# Substitutions at a nanobody interface with acylphosphatase

The starting design was a 117-residue nanobody that sat against helices and adjoining loops of a Bacteroidota acylphosphatase, using framework residues as well as all three CDRs. Every structure and effect described here was computed by a predictive model, not measured.

Target: MPTIHLVIKGKVQGVFFRATAKDVAKALDLKGWVKNTPEGDVEVLATGDEDAIRQFIEWSKRGPDKALVSSVAVTSLNEKPFNDFRIIRG

Starting nanobody: EVQLVESGGGLVQPGGSLTLSCAASGFTFSSFDMAWYRQAPGKKRELVAYISSSGFTVYMKSVKGRFTISRDNAKNSVYLQMNSLRAEDTAVYYCAARSLGEGLGYWGQGTLVTVSS

Numbering runs sequentially along each chain, not by an antibody scheme. The binder's Y37, L47 and R98 gathered around target D23, while its Y50 and F56 lay against target W59. Binder D33 and S99 held the loop at target D65, and binder K61 and K64 formed salt bridges with target aspartates. Each variant was made from, and compared with, the reference, meaning the best design up to that point.

## CDR3 and the CDR2 aromatics

The L104I variant's predicted affinity was lower than that of the reference. The leucine had rested on target F16, whereas isoleucine found no lasting contact, perhaps because it branches closer to the backbone.

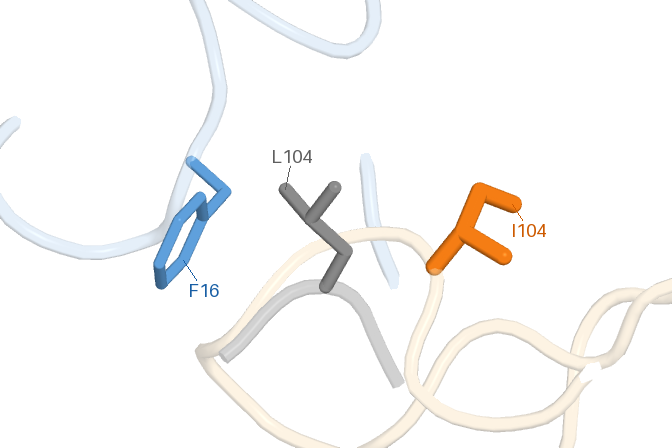
L104I beside target F16, with the old side chain gray, the new one orange and the target blue. Dashes in these pictures mark polar contacts in a single prediction; the text goes by what most predictions agree on, which may be fewer bonds.

Judged against the reference, Y50M/Y59V conferred greatly diminished binding in the model. Binder Y50 had packed against and hydrogen-bonded to target W59, while binder Y59 only grazed the surface. The variant could not be placed reliably. Losing the ring and hydroxyl at 50 was the likelier cause, though neither substitution was isolated.

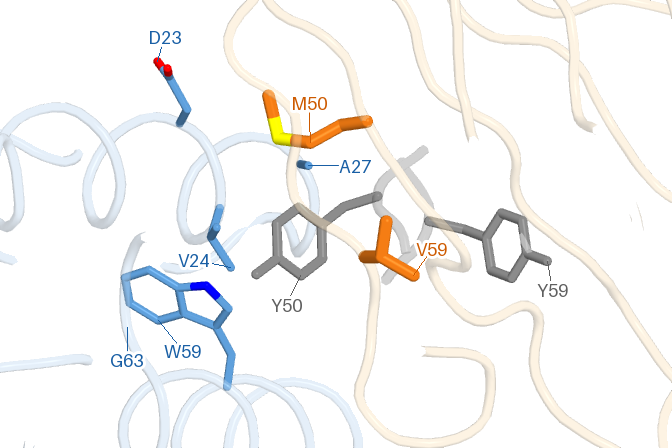
Y50M/Y59V with target D23, V24, A27, W59 and G63.

By the model's reckoning, F56Y/L104I was a much weaker binder than the reference. Binder F56 had lain across target Q55, E58 and W59, and the variant had no dependable pose. The drop exceeded that of L104I alone, suggesting that the added hydroxyl was also unwelcome.

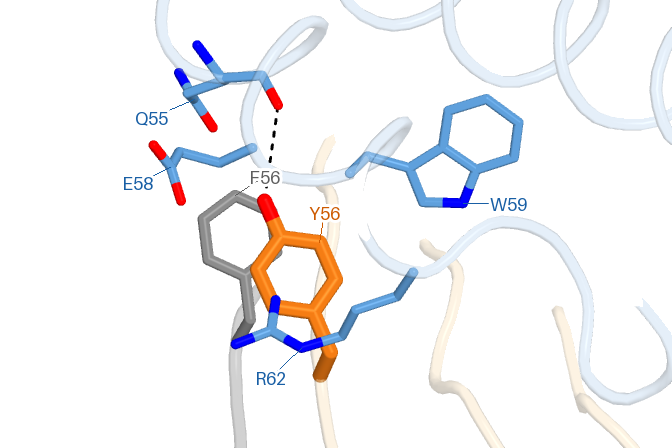
F56Y with target Q55, E58, W59 and R62.

G105A was predicted to lose affinity. The glycine had no persistent target contact and the variant's placement was uncertain, so contacts did not explain this. CDR3 may need glycine's backbone freedom here.

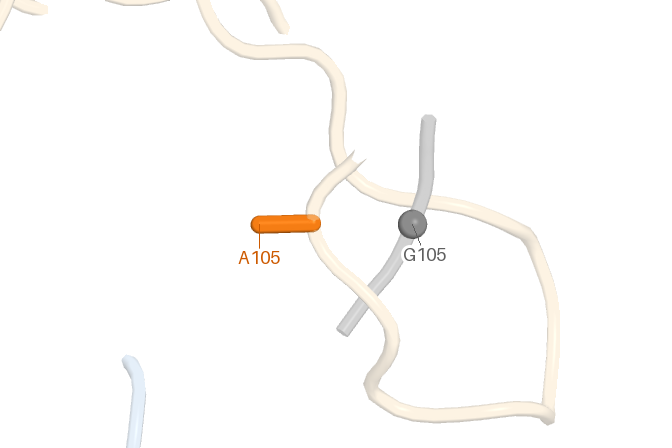
G105A, with no target residue near enough to draw.

## CDR1 and the loop at target D65

The computed affinity of D33N/Y50A was far below the reference's. Binder D33 had made a salt bridge with target R62 and a backbone hydrogen bond with target D65. The pair removed both that charge and the ring facing target W59, and no convincing pose remained.

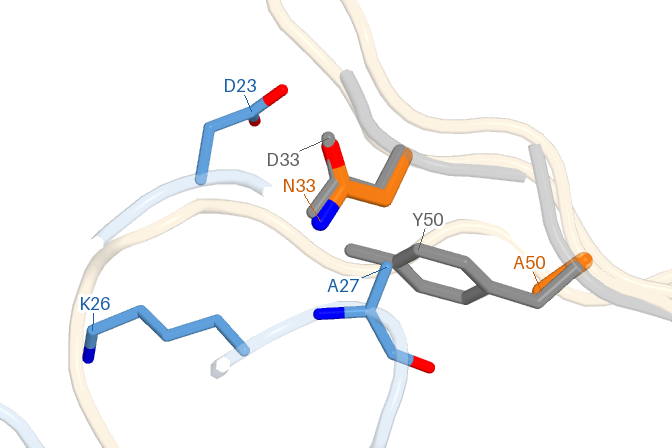
D33N/Y50A with target D23, K26 and A27, the old binder overlaid on the new pose.

Set against the reference, D33K/S99D diminished predicted binding. Binder S99 had hydrogen-bonded to target D65 and leaned on target K66. The new pose was unreliable, but in the old one lysine would face target R62 and aspartate would face target D65, making repulsion plausible.

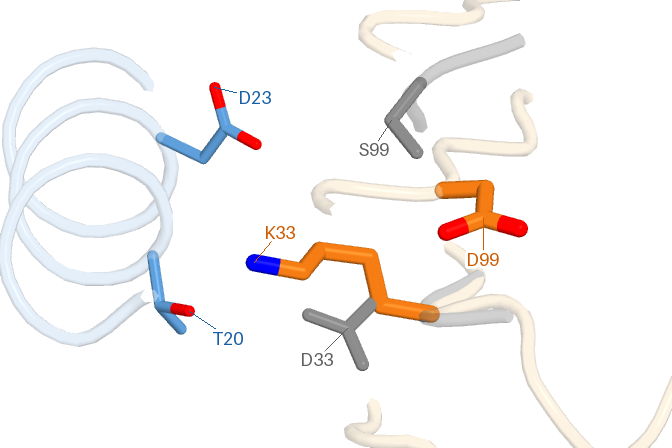
D33K/S99D with target T20 and D23, the old binder overlaid on the new pose.

The model rated D33N alone a much weaker binder than the reference. Asparagine is about the size of aspartate but cannot form the salt bridge to target R62, and the complex became uncertain. The negative charge therefore seemed useful, despite lying near acidic target D65.

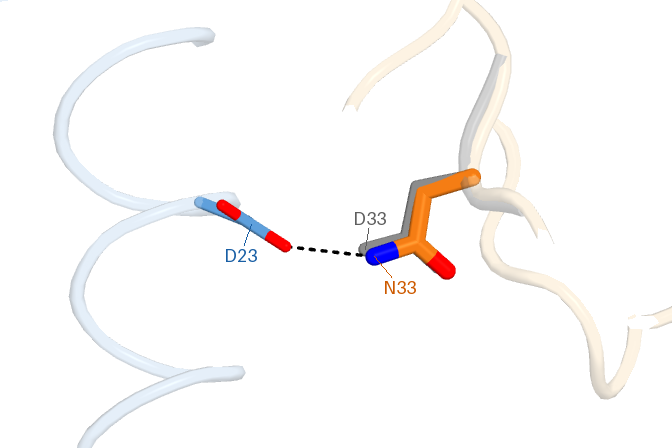
D33N with target D23, the old binder overlaid on the new pose.

## Small residues around target R62, D65 and F16

S52T was predicted to gain affinity, and it replaced the starting design as the reference. Serine had made no stable contact, whereas threonine packed against target R62, probably because its extra methyl group could reach the long arginine side chain. Binder Y50 also gained contact with target T20, and binder S99 a backbone hydrogen bond to target K66.

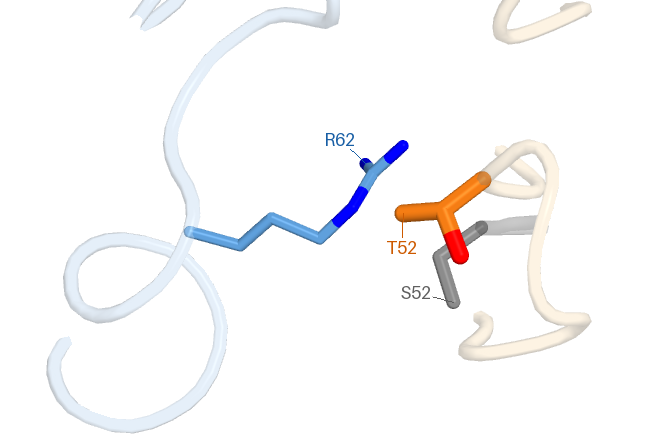
S52T beside target R62.

Compared with this new reference, S54R/S99A had far lower modelled affinity. Alanine gave up the serine's hydrogen bonds to target D65 and K66, and binder S53 lost one to target R62. Position 54, previously out of steady contact, now brought a positive charge to the edge of that same arginine. Either change could have hurt.

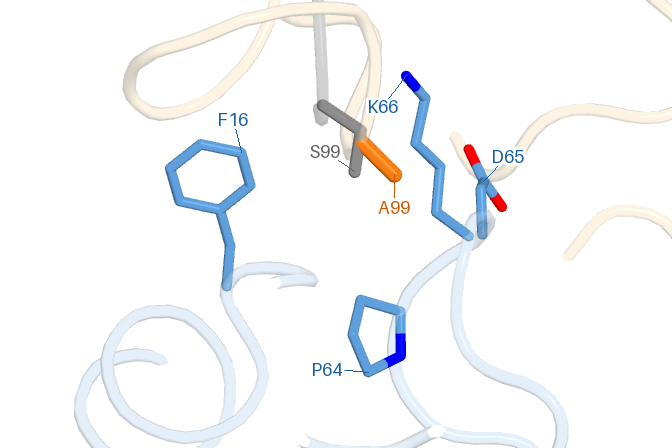
S99A with target F16, P64, D65 and K66.

Judged against the reference, S31D/G101A improved predicted binding, and both substitutions were carried forward with S52T. Binder position 31 only skimmed target D65 before and after, and A101 lost the glycine's faint touch on target F16. Neighbouring binder E102, however, settled onto target F16 and A19, although hydrogen bonds from binder S53 to target R62 and binder S99 to target K66 disappeared. The benefit may have come from reshaping CDR3, but neither substitution could be credited alone.

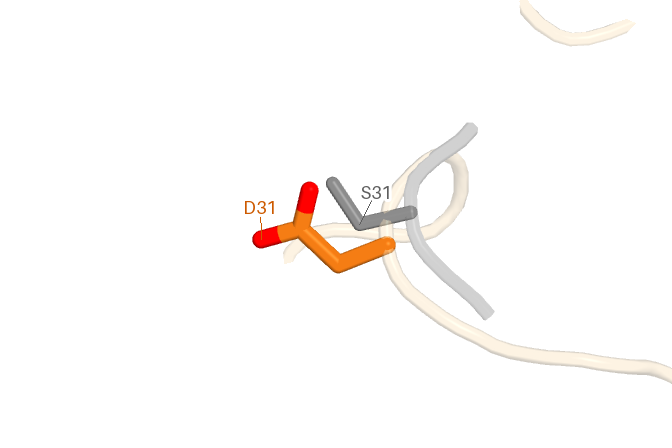
S31D, with no target residue near enough to draw.

## CDR2 along the helix bearing target W59

By the model's estimate, Y50H/Y59M bound much more weakly than the updated reference. Binder Y50 had been contacting target T20 and W59, with binder Y59 still peripheral. The variant had no trustworthy pose; the smaller histidine ring may have been unable to span the same gap.

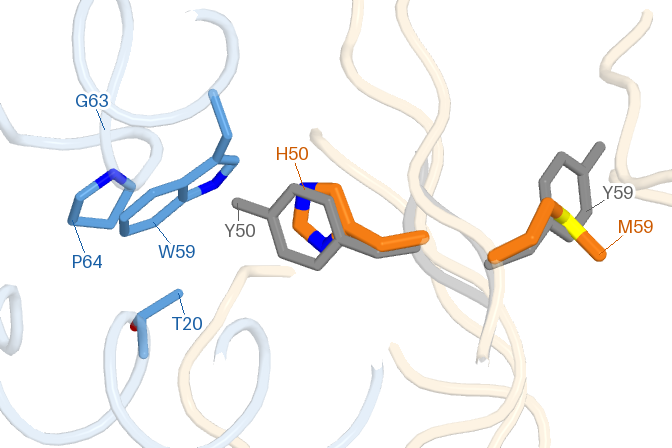
Y50H/Y59M with target T20, W59, G63 and P64.

S54W/F56I was expected to lose much of its affinity. It put a bulky ring where serine had just brushed target R62, and removed the ring lying on target E58 and W59. With the placement uncertain, both crowding and lost packing were possible causes.

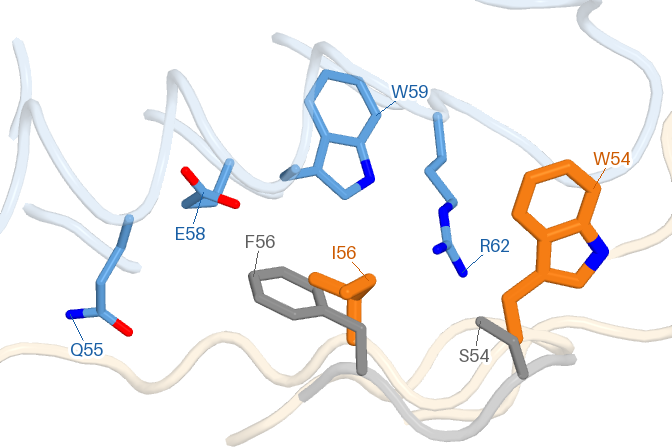
S54W/F56I with target Q55, E58, W59 and R62.

The predicted affinity of F56L was lower than the reference's. Leucine scarcely reached target E58 and no longer rested on target W59, suggesting that it covered this patch less readily than a flat ring. Binder E102 also left target A19, though binder S53 regained its hydrogen bond to target R62.

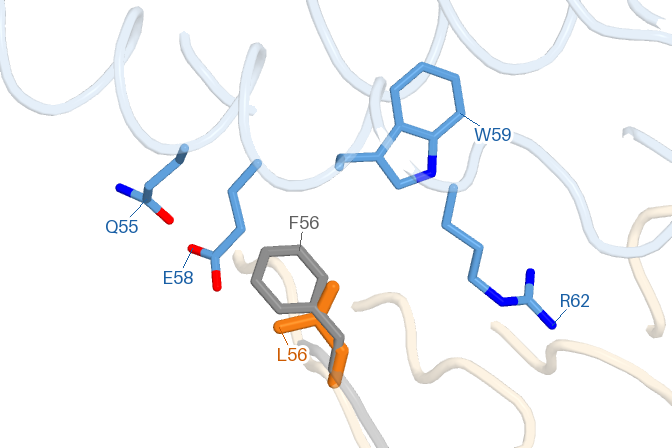
F56L with target Q55, E58, W59 and R62.

## Across the face, from target D23 to K66

Relative to the reference, Y50V/R98H sharply diminished computed binding. Binder R98 had supplied a hydrogen bond to target T20 and a salt bridge to target D23, which a shorter, mostly neutral histidine would struggle to reproduce. Valine also removed the ring at 50, and no reliable pose emerged to help separate the effects.

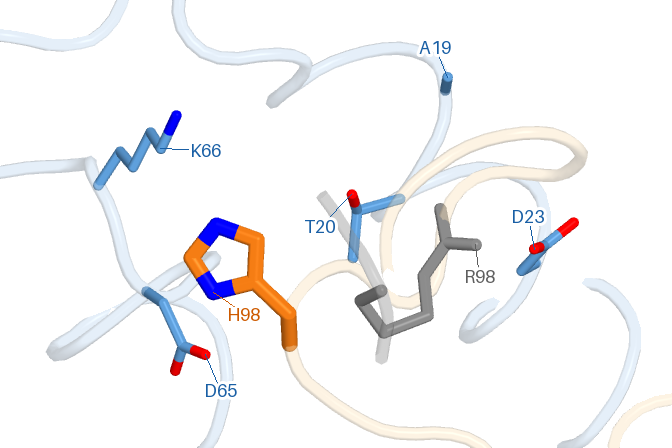
R98H with target A19, T20, D23, D65 and K66.

The model made D33S/E102S a far weaker binder than the reference. The nanobody shifted: its residue 33 left target D65 to hydrogen-bond with target D23, while its Y37 and L47 lost their hold on that aspartate. Serine at 102 kept none of the glutamate's packing on target F16 and A19. New hydrogen bonds from binder Y50 and Y59 evidently did not compensate.

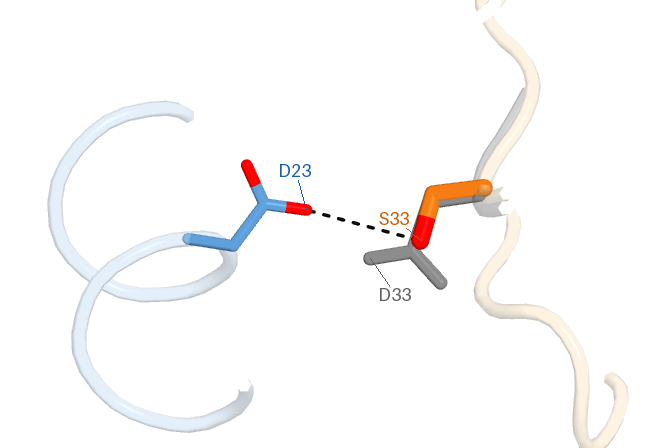
D33S with target D23, the old binder overlaid on the new pose.

F32M/F56I was predicted to lose a great deal of affinity. Binder position 32 stayed marginal to target D65, but isoleucine at 56 traded packing on target E58 and W59 for a glancing contact with target R62. Binder R98 also lost its hydrogen bond to target T20. The contacts pointed to position 56, without excluding a structural role for binder F32.

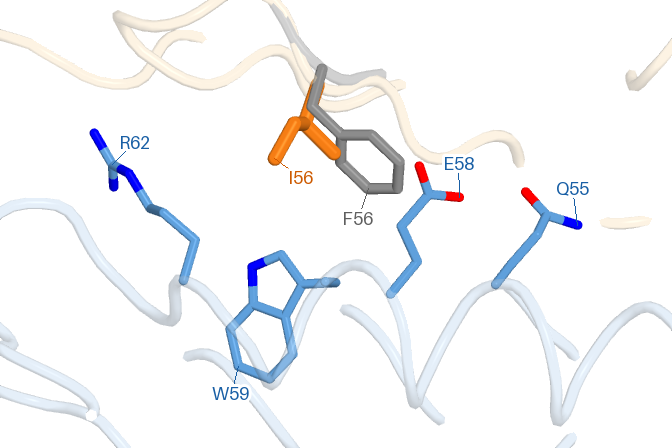
F56I with target Q55, E58, W59 and R62.

Modelled affinity for S99I was far lower than for the reference. Isoleucine packed against target F16, D65 and K66, but the serine's hydrogen bond to target D65 was gone, as was one from binder D33 to that residue's backbone. Hydrophobic bulk was apparently a poor exchange for a small hydroxyl beside this charged loop.

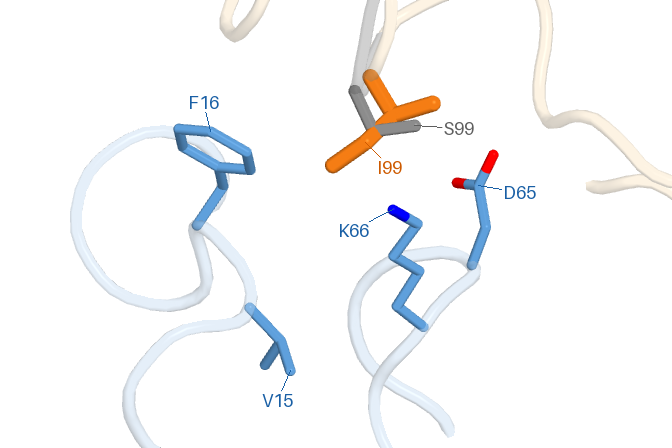
S99I with target V15, F16, D65 and K66.

Judged against the reference, Y50K greatly diminished predicted binding. A flexible, charged chain replaced the ring on target T20 and W59, and the model could no longer settle on a pose. This isolated substitution supported the inference that the site needed tyrosine's packing, its hydrogen bond, or both.

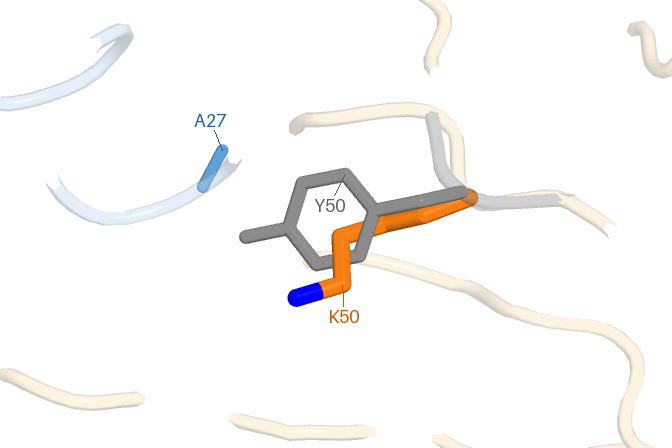
Y50K with target A27, the old binder overlaid on the new pose.

By the model's reckoning, F56L/R98I was about as good a binder as the reference, which was retained. Isoleucine lost the arginine's bonds to target T20 and D23, and binder D33 lost its hydrogen bonds to target D65. However, leucine at 56 packed on target E58 and W59 this time, and binder L100 gained contacts with target F16, F17 and T20. Since F56L alone had been unfavorable, R98I seemed to compensate, perhaps by letting CDR3 repack.

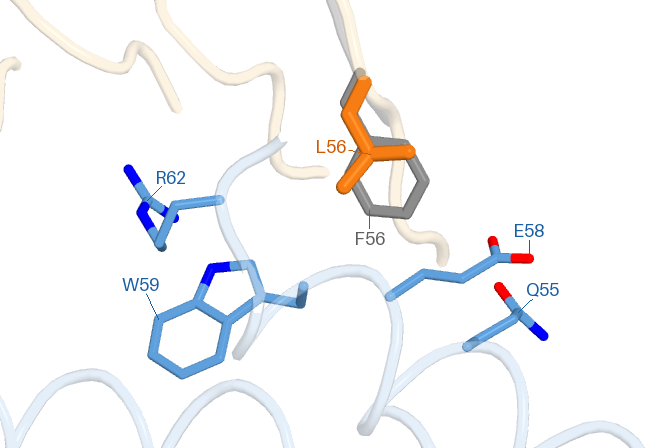
F56L with target Q55, E58, W59 and R62.

## The whole interface

The best design was S31D/S52T/G101A, predicted to bind far better than the starting nanobody and modelled with a confident interface.

Final nanobody: EVQLVESGGGLVQPGGSLTLSCAASGFTFSDFDMAWYRQAPGKKRELVAYITSSGFTVYMKSVKGRFTISRDNAKNSVYLQMNSLRAEDTAVYYCAARSLAEGLGYWGQGTLVTVSS

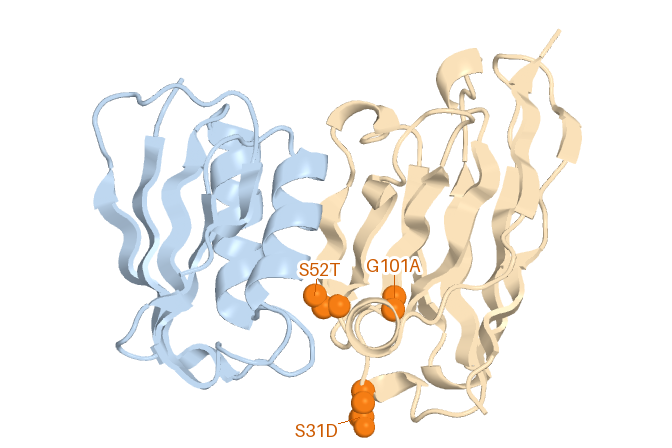
The final complex, with the target pale blue, the binder pale orange and the S31D/S52T/G101A side chains as orange spheres.

The predictions favored aromatic side chains against target W59, specifically tyrosine at binder 50 and phenylalanine at binder 56. At the target's D65 loop they favored aspartate at binder 33 and a small hydrogen-bonding serine at binder 99. Binder Y37 and R98 gave target D23 polar partners, although the arginine was replaceable in one combination. The framework's hydrophobic L47, its salt-bridging K61 and K64, and CDR2's V58 also stayed in contact, but were never varied.

The predicted gains came from modest changes at positions that had made little contact: threonine at binder 52 against target R62, and the S31D/G101A pair, which came with binder E102 packing on target F16 and A19. The predictions argued against replacing binder Y50, putting an aliphatic residue at 56 without compensation, neutralizing or reversing the charge at 33, giving up the serine at 99, or disturbing binder L104 and G105.